# Mutations of a minibinder against a Chromobacterium XRE family transcriptional regulator

Target sequence: MKLNTMTAQERKALAEAAGTDHVYLYQCGAGLRKPSPDLCRRIVKADPRFLLSDLRPDIWDANTSVAVSSNDECMNSEVQS

Starting binder sequence: SRNRRAALRVIRVLRRVIRRALRRQRSPSLRARLRRKAAGLVGLARYLVPEMPGITASGLIDHLDDAARSVPDPDARRILVRVVARVRRLVPPQ

Folding the sequences together gives this model.
């Protein structure tokens, strides 16, 4: 799920649920701002379709934050030739 | 309304100043990064007009300035801050 694909109505609903401003969320989705780690957690809590790694890939690795305990693909893909 | 008309003028002037700034960039990498952030800034302006119907030209420019100053890429940030400063000079407050 990505912030920049939301309609204005959806963004306003997410902003209310996450305790932030819909204009701030727009800027995050447009790449003008980076949401804080705390805001990222509130967004994911408000709408679980979001992943922390989608919001801040520089902080949370998709393989670490999402698939650490349940994704066997990492073990398979790391077989060196 | 007068506010809406002034805000739309801000958008027109913003796009013109951005085009000039992009043409002046020699570095393809910086030009590409700047183009992406500049598109975001125009998109923000276009978002704010309908979503904040009472917004003034000065208010719109203040939002754009705040957004430009928050851009993480320091090279793009520097240029966009100058772009918004130029827009403010060309579209004086109400």

The site on the target, an XRE family transcriptional regulator from Chromobacterium, comprised helix residues A8, R11, K12, H22, V23, Y26, Q27 and A30 and loop residues G31, L32, R33 and K34. The 94-residue binder faced it with helix 2, helix 3 and the loop that follows. All structures and binding effects described here were computed, and none was measured in a laboratory.

Each mutant was made from, and compared with, the best binder up to that point, called the parent sequence.

## L48F

L48, in binder helix 2, lay against the target's V23. According to the prediction, the L48F mutant bound far worse than the parent sequence. It could not be placed reliably on the target, perhaps because the aromatic ring did not fit the space that leucine had filled.

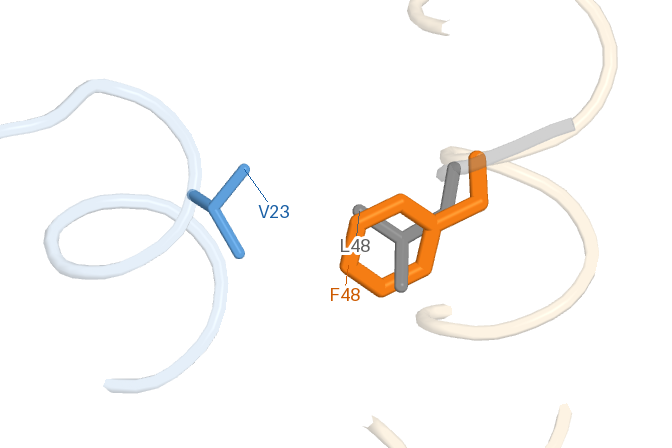
L48F beside target V23, with the old side chain in gray, the new one in orange and target residues in blue. Dashes in these pictures mark polar contacts in a single prediction; the description keeps to bonds found in a majority of the models.

## E51A, M52D and A67F

Binder E51 contacted target A8 and formed a salt bridge with K12. M52, in the next loop, grazed target V23, and A67, in helix 3, grazed Q27, L32 and R33. Versus the parent sequence, this mutant was predicted to be a much weaker binder. Its position on the target was uncertain. The removed carboxylate, the charge near a valine and the added bulk could each have contributed.

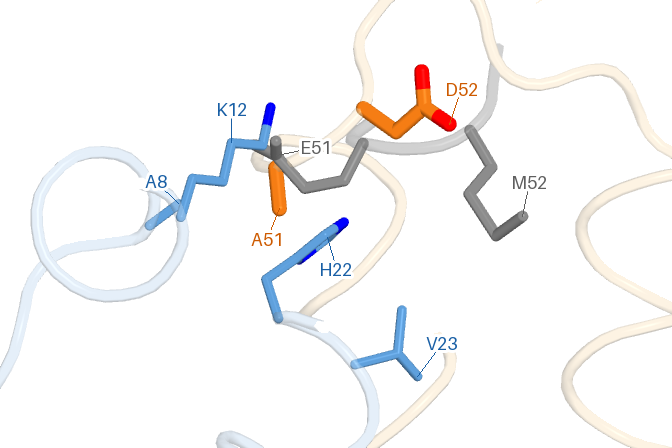
E51A and M52D with target A8, K12, H22 and V23.

## H63R

H63, in binder helix 3, had no lasting contact with the target. H63R appeared beneficial to predicted binding and was carried into the parent sequence. The arginine just reached target V23, while binder Y47 gained a hydrogen bond to target R11 and E51 settled against target H22. The benefit may therefore have been indirect, through a small adjustment of helix 2.

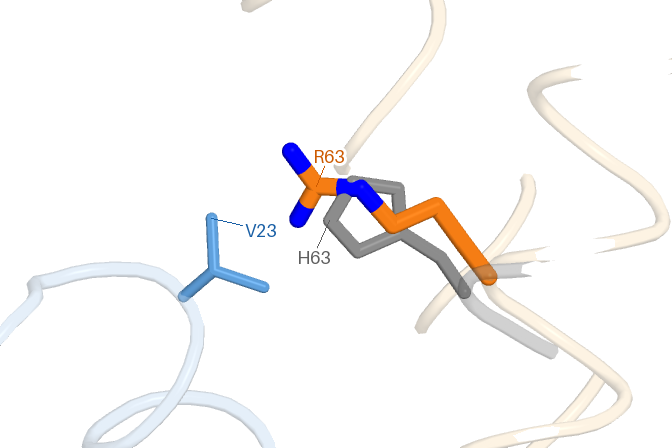
H63R with target V23.

## R63Q

The binder's new R63 made only marginal contact with target V23. In the model, R63Q was unfavorable to binding and was not kept. Glutamine, like the original histidine, had no stable target contact, suggesting that arginine's reach or charge was useful here.

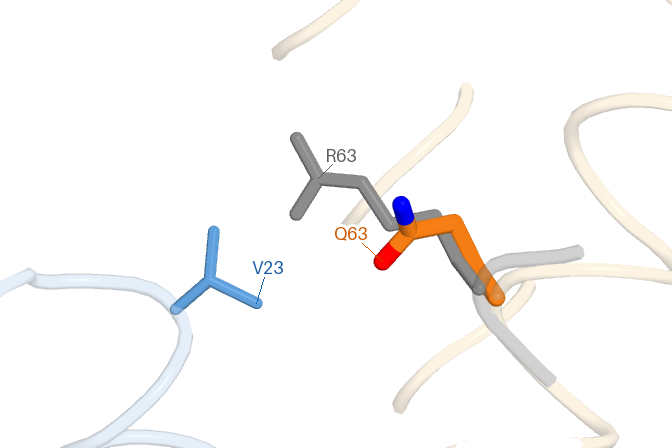
R63Q with target V23.

## L41E

L41, in binder helix 2, brushed the target's L32. The prediction had the L41E mutant binding far worse than the parent sequence. Glutamate still brushed L32, but binder P72 lost its contact with target K34. A carboxylate was probably costly beside an exposed leucine, where it could shed water without finding a partner.

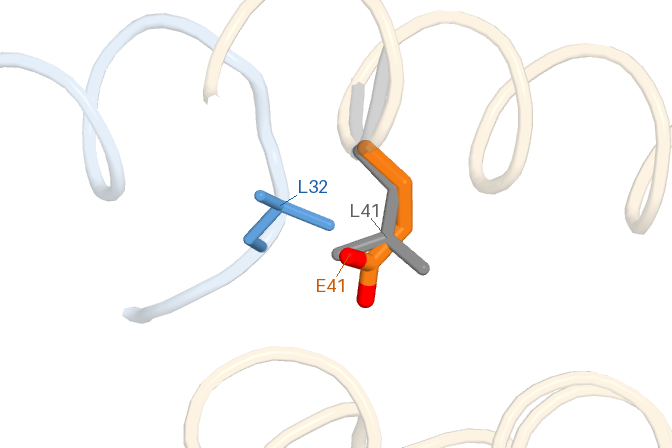
L41E with target L32.

## E51N, A67G and P72A

In the parent sequence, E51 paired with target K12 and rested against H22, A67 lay at the edge of target Q27 and L32, and P72 leaned on target K34. This mutant was predicted to be the weaker binder of the two.

N51 only skimmed target A8, K12 and H22, G67 kept its slight contacts, and A72 drew clear of the target. Binder Y47 lost its hydrogen bond to target R11, and S70 traded its bond to target R33 for one to the L32 backbone. The missing salt bridge was one plausible cause, but the mutations were not tested separately.

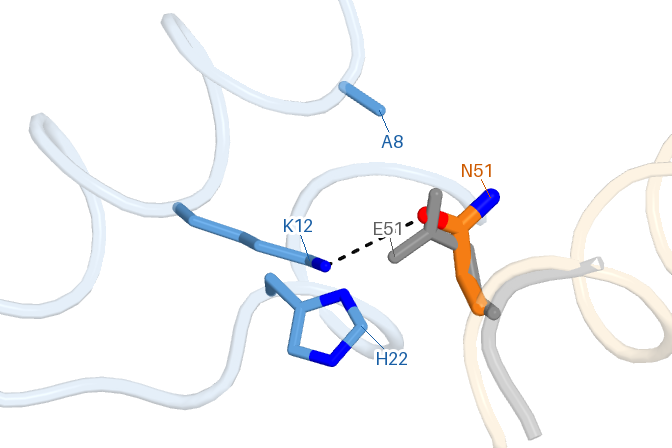
E51N with target A8, K12 and H22.

## V71A

V71, in the binder loop after helix 3, lightly touched target L32. V71A appeared strongly detrimental to predicted binding. Alanine remained in slight contact with L32, and binder E51 came away from target H22. The smaller side chain may have left a gap around L32 or supported the loop less well.

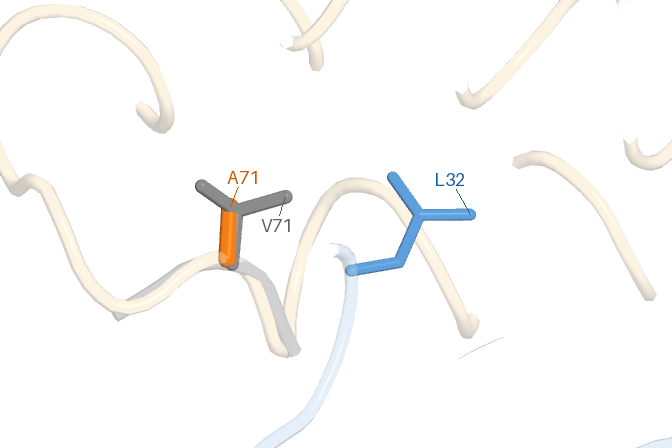
V71A with target L32.

## Y47L

Y47, in binder helix 2, spread across target A8, R11, H22, V23 and Y26, with hydrogen bonds to R11 and H22. Placed in the parent sequence, Y47L seemed favorable to predicted binding, and it was carried forward.

Leucine contacted only target V23 and Y26. The hydrogen bond to Y26 passed from the backbone of binder G43 to that of G40, and K37 lost its bond to the target G31 backbone. Meanwhile, E51 gained a hydrogen bond to target H22 and V71 closed onto target L32. This reseating may have outweighed the loss of the ring.

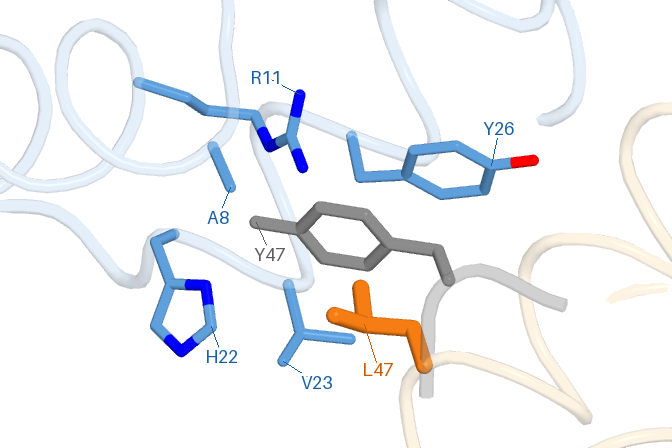
Y47L with target A8, R11, H22, V23 and Y26.

## V42I, I55L and S70G

Binder V42 and I55 had no persistent target contacts, whereas S70, in helix 3, lay against target R33 and hydrogen-bonded to it. According to the prediction, the mutant bound worse than the parent sequence. I42 and L55 stayed off the interface, and G70 only grazed target L32 and R33. Loss of the serine hydroxyl was the most visible explanation, although effects within the binder could not be excluded.

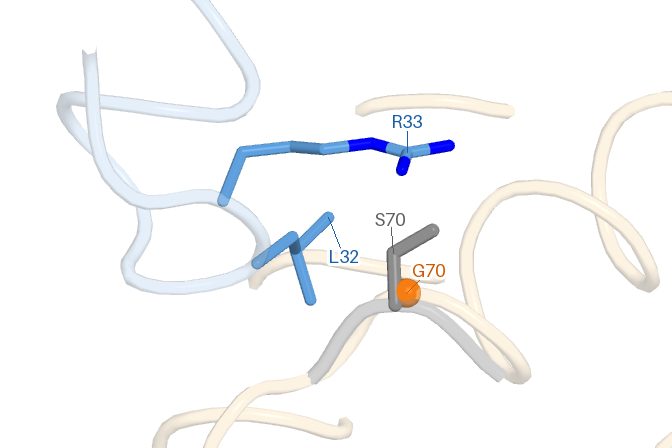
S70G with target L32 and R33.

## L47Y, P50A and V71I

Binder L47 contacted target V23 and Y26, P50 in helix 2 had no regular target contact, and V71 rested on target L32. Versus the parent sequence, this mutant was predicted to be the stronger binder, and all three mutations were carried forward.

The restored tyrosine again covered target A8, R11, H22, V23 and Y26 and hydrogen-bonded to H22. The bonds from binder K37 to target G31 and from G43 to target Y26 returned, the G40 bond disappeared, and E51 exchanged its bond to target H22 for contact with A8. I71 lay against target L32, while A50 stayed off the interface. Removing a proline may have steadied helix 2, and isoleucine offered more nonpolar surface, but no single mutation could be credited.

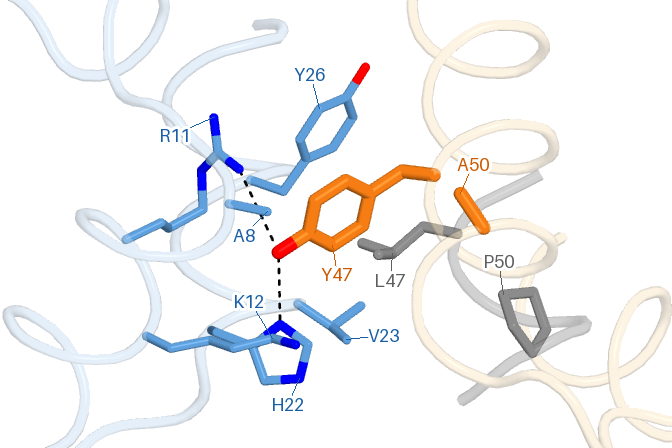
L47Y and P50A with target A8, R11, K12, H22, V23 and Y26.

## I71Q

Binder I71 made a nonpolar contact with target L32. I71Q appeared highly detrimental to predicted binding. Glutamine formed a hydrogen bond to the L32 backbone, but binder S70 and P72 no longer lay against target R33 and K34. Together with V71A, this suggested that position 71 needed a nonpolar side chain larger than alanine.

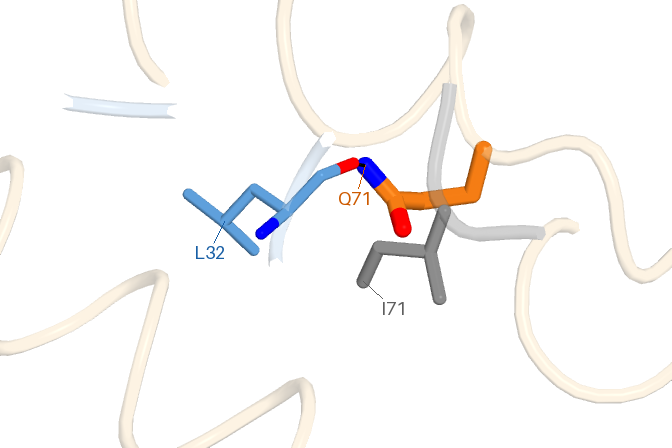
I71Q with target L32.

## L44M

L44, in binder helix 2, nestled among target Y26, Q27 and L32. In the model, L44M was strongly unfavorable to binding. Methionine touched the same residues, so the contacts did not explain the loss. Its flexible, unbranched chain may have filled the space less snugly.

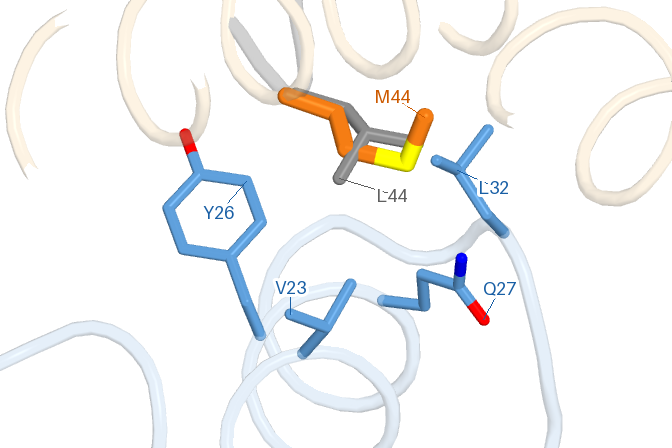
L44M with target V23, Y26, Q27 and L32.

## L44M, S70G and D75E

Binder L44 sat against target Y26, Q27 and L32, S70 hydrogen-bonded to target R33, and D75, in helix 4, lay off the interface. The prediction had this mutant binding worse than the parent sequence, though the deficit was smaller than for L44M alone. M44 kept the leucine's partners, G70 only skimmed target L32 and R33, and E75 stayed clear. The backbone of binder D66 gained a hydrogen bond to target R33, which may have offered some compensation.

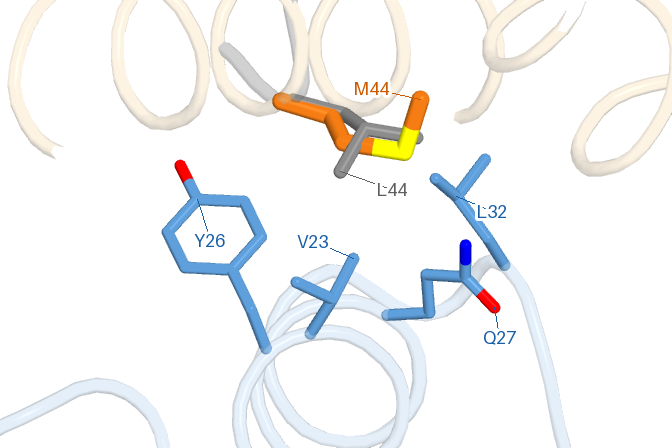
L44M with target V23, Y26, Q27 and L32.

## K37R

K37, in binder helix 2, donated a hydrogen bond to the backbone of target G31. The K37R mutant was predicted to bind about as well as the parent sequence, which was retained. Arginine, another long, positively charged donor, made the same bond.

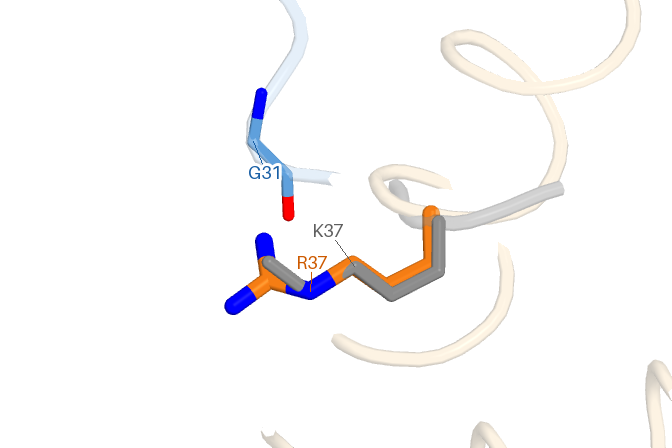
K37R with target G31.

## K37Q

This mutation removed the charge from binder K37, the partner of the target G31 backbone. K37Q appeared inconsequential for predicted binding and was not adopted. Glutamine preserved the hydrogen bond, suggesting that a neutral donor sufficed.

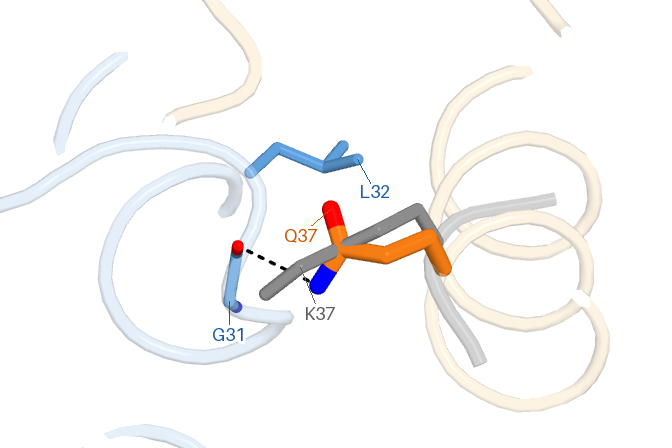
K37Q with target G31 and L32.

## P72R

P72, in the binder loop, rested against target K34. Placed in the parent sequence, P72R seemed to make little difference to predicted binding, and proline was kept. Arginine maintained the contact but brought its positive charge near target K34 and R56. Binder S70 switched its hydrogen bond from target R33 to the L32 backbone. Solvent exposure may have softened the repulsion.

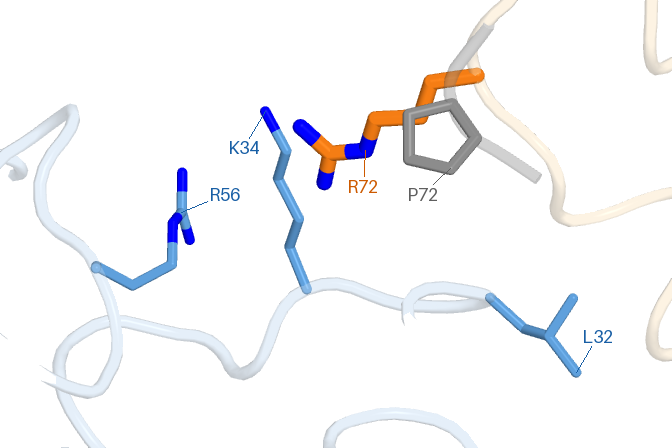
P72R with target L32, K34 and R56.

## K37P, Y47K and A67L

Binder K37 bonded to the target G31 backbone, Y47 covered the patch around target H22 and Y26, and A67 grazed target Q27, L32 and R33. According to the prediction, this mutant bound far worse than the parent sequence. No dependable binding arrangement emerged. Proline could have disrupted helix 2, lysine could have been repelled by target R11 and K12, and leucine could have crowded the interface.

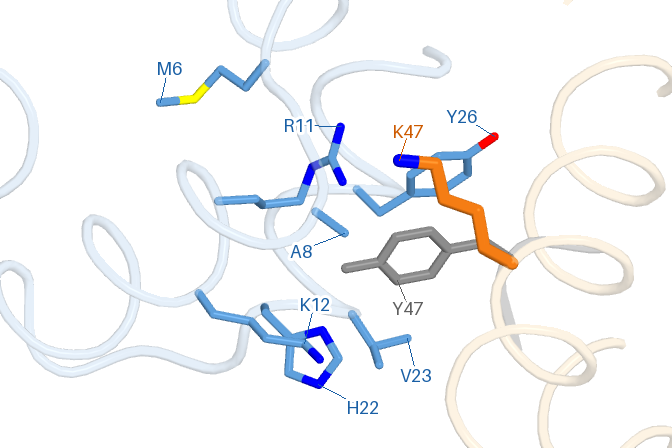
Y47K, laid onto the earlier design's pose, with target M6, A8, R11, K12, H22, V23 and Y26.

## L44I

Binder L44 occupied the space between target Y26, Q27 and L32. Versus the parent sequence, the L44I mutant was predicted to be a much weaker binder. The model could not dock it with confidence. Isoleucine matches leucine in size but branches nearer the backbone, so this result and L44M both pointed to a requirement for shape.

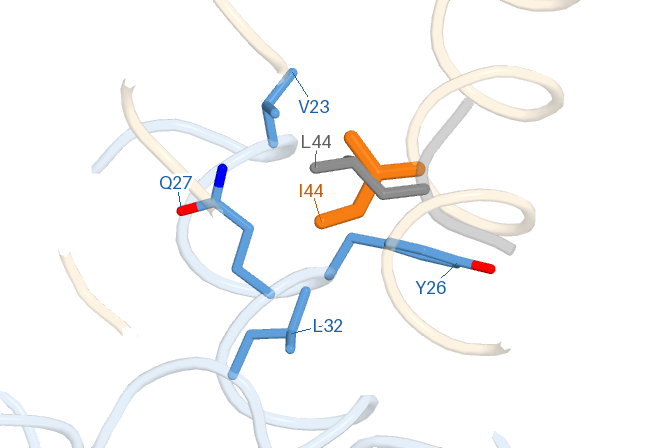
L44I with target V23, Y26, Q27 and L32.

## L48K

Binder L48 made a nonpolar contact with target V23. L48K appeared severely detrimental to predicted binding. Lysine only brushed V23, and binder E51 shifted from target A8 to H22. New contacts from binder K37 to target G31 and from the L44 backbone to target Y26 evidently did not compensate. With L48F, this suggested that the position called for a medium-sized nonpolar side chain.

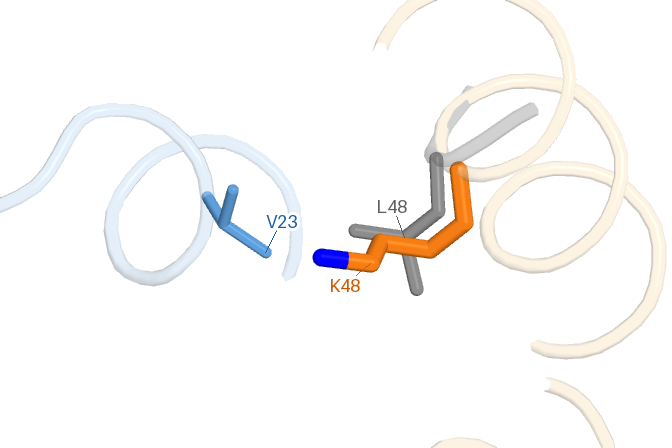
L48K with target V23.

## The final design

The best design was the one produced by L47Y, P50A and V71I. It differed from the start by P50A, H63R and V71I, was predicted to bind far better, and had a confidently modelled interface.

Final binder sequence: SRNRRAALRVIRVLRRVIRRALRRQRSPSLRARLRRKAAGLVGLARYLVAEMPGITASGLIDRLDDAARSIPDPDARRILVRVVARVRRLVPPQ

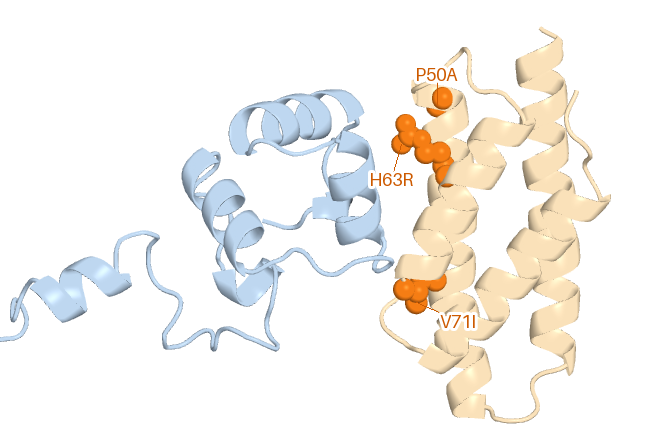
The whole final complex, with the target in pale blue, the binder in pale orange and the side chains that differ from the start as orange spheres.

## What the predictions favored for this target

The predictions favored a closely fitted nonpolar core: binder L44 among target Y26, Q27 and L32, L48 against target V23, and L41 and I71 against target L32. Changes to avoid were methionine or isoleucine at 44, phenylalanine or lysine at 48, glutamate at 41, and alanine or glutamine at 71. Position 47 accepted tyrosine or leucine, with tyrosine covering more of the target in the final design, alongside alanine at 50.

Around this core, the favored design met the target's basic residues with acidic or polar partners: E51 for K12, and D66 and S70 for R33. Mutants that replaced E51 or S70, or enlarged A67, were predicted to bind worse, although each carried other mutations and D66 was never varied. Arginine was preferred to histidine or glutamine at 63. The edges were more tolerant, as lysine, arginine or glutamine at 37 could bond to the target G31 backbone, and either proline or arginine at 72 could rest against target K34.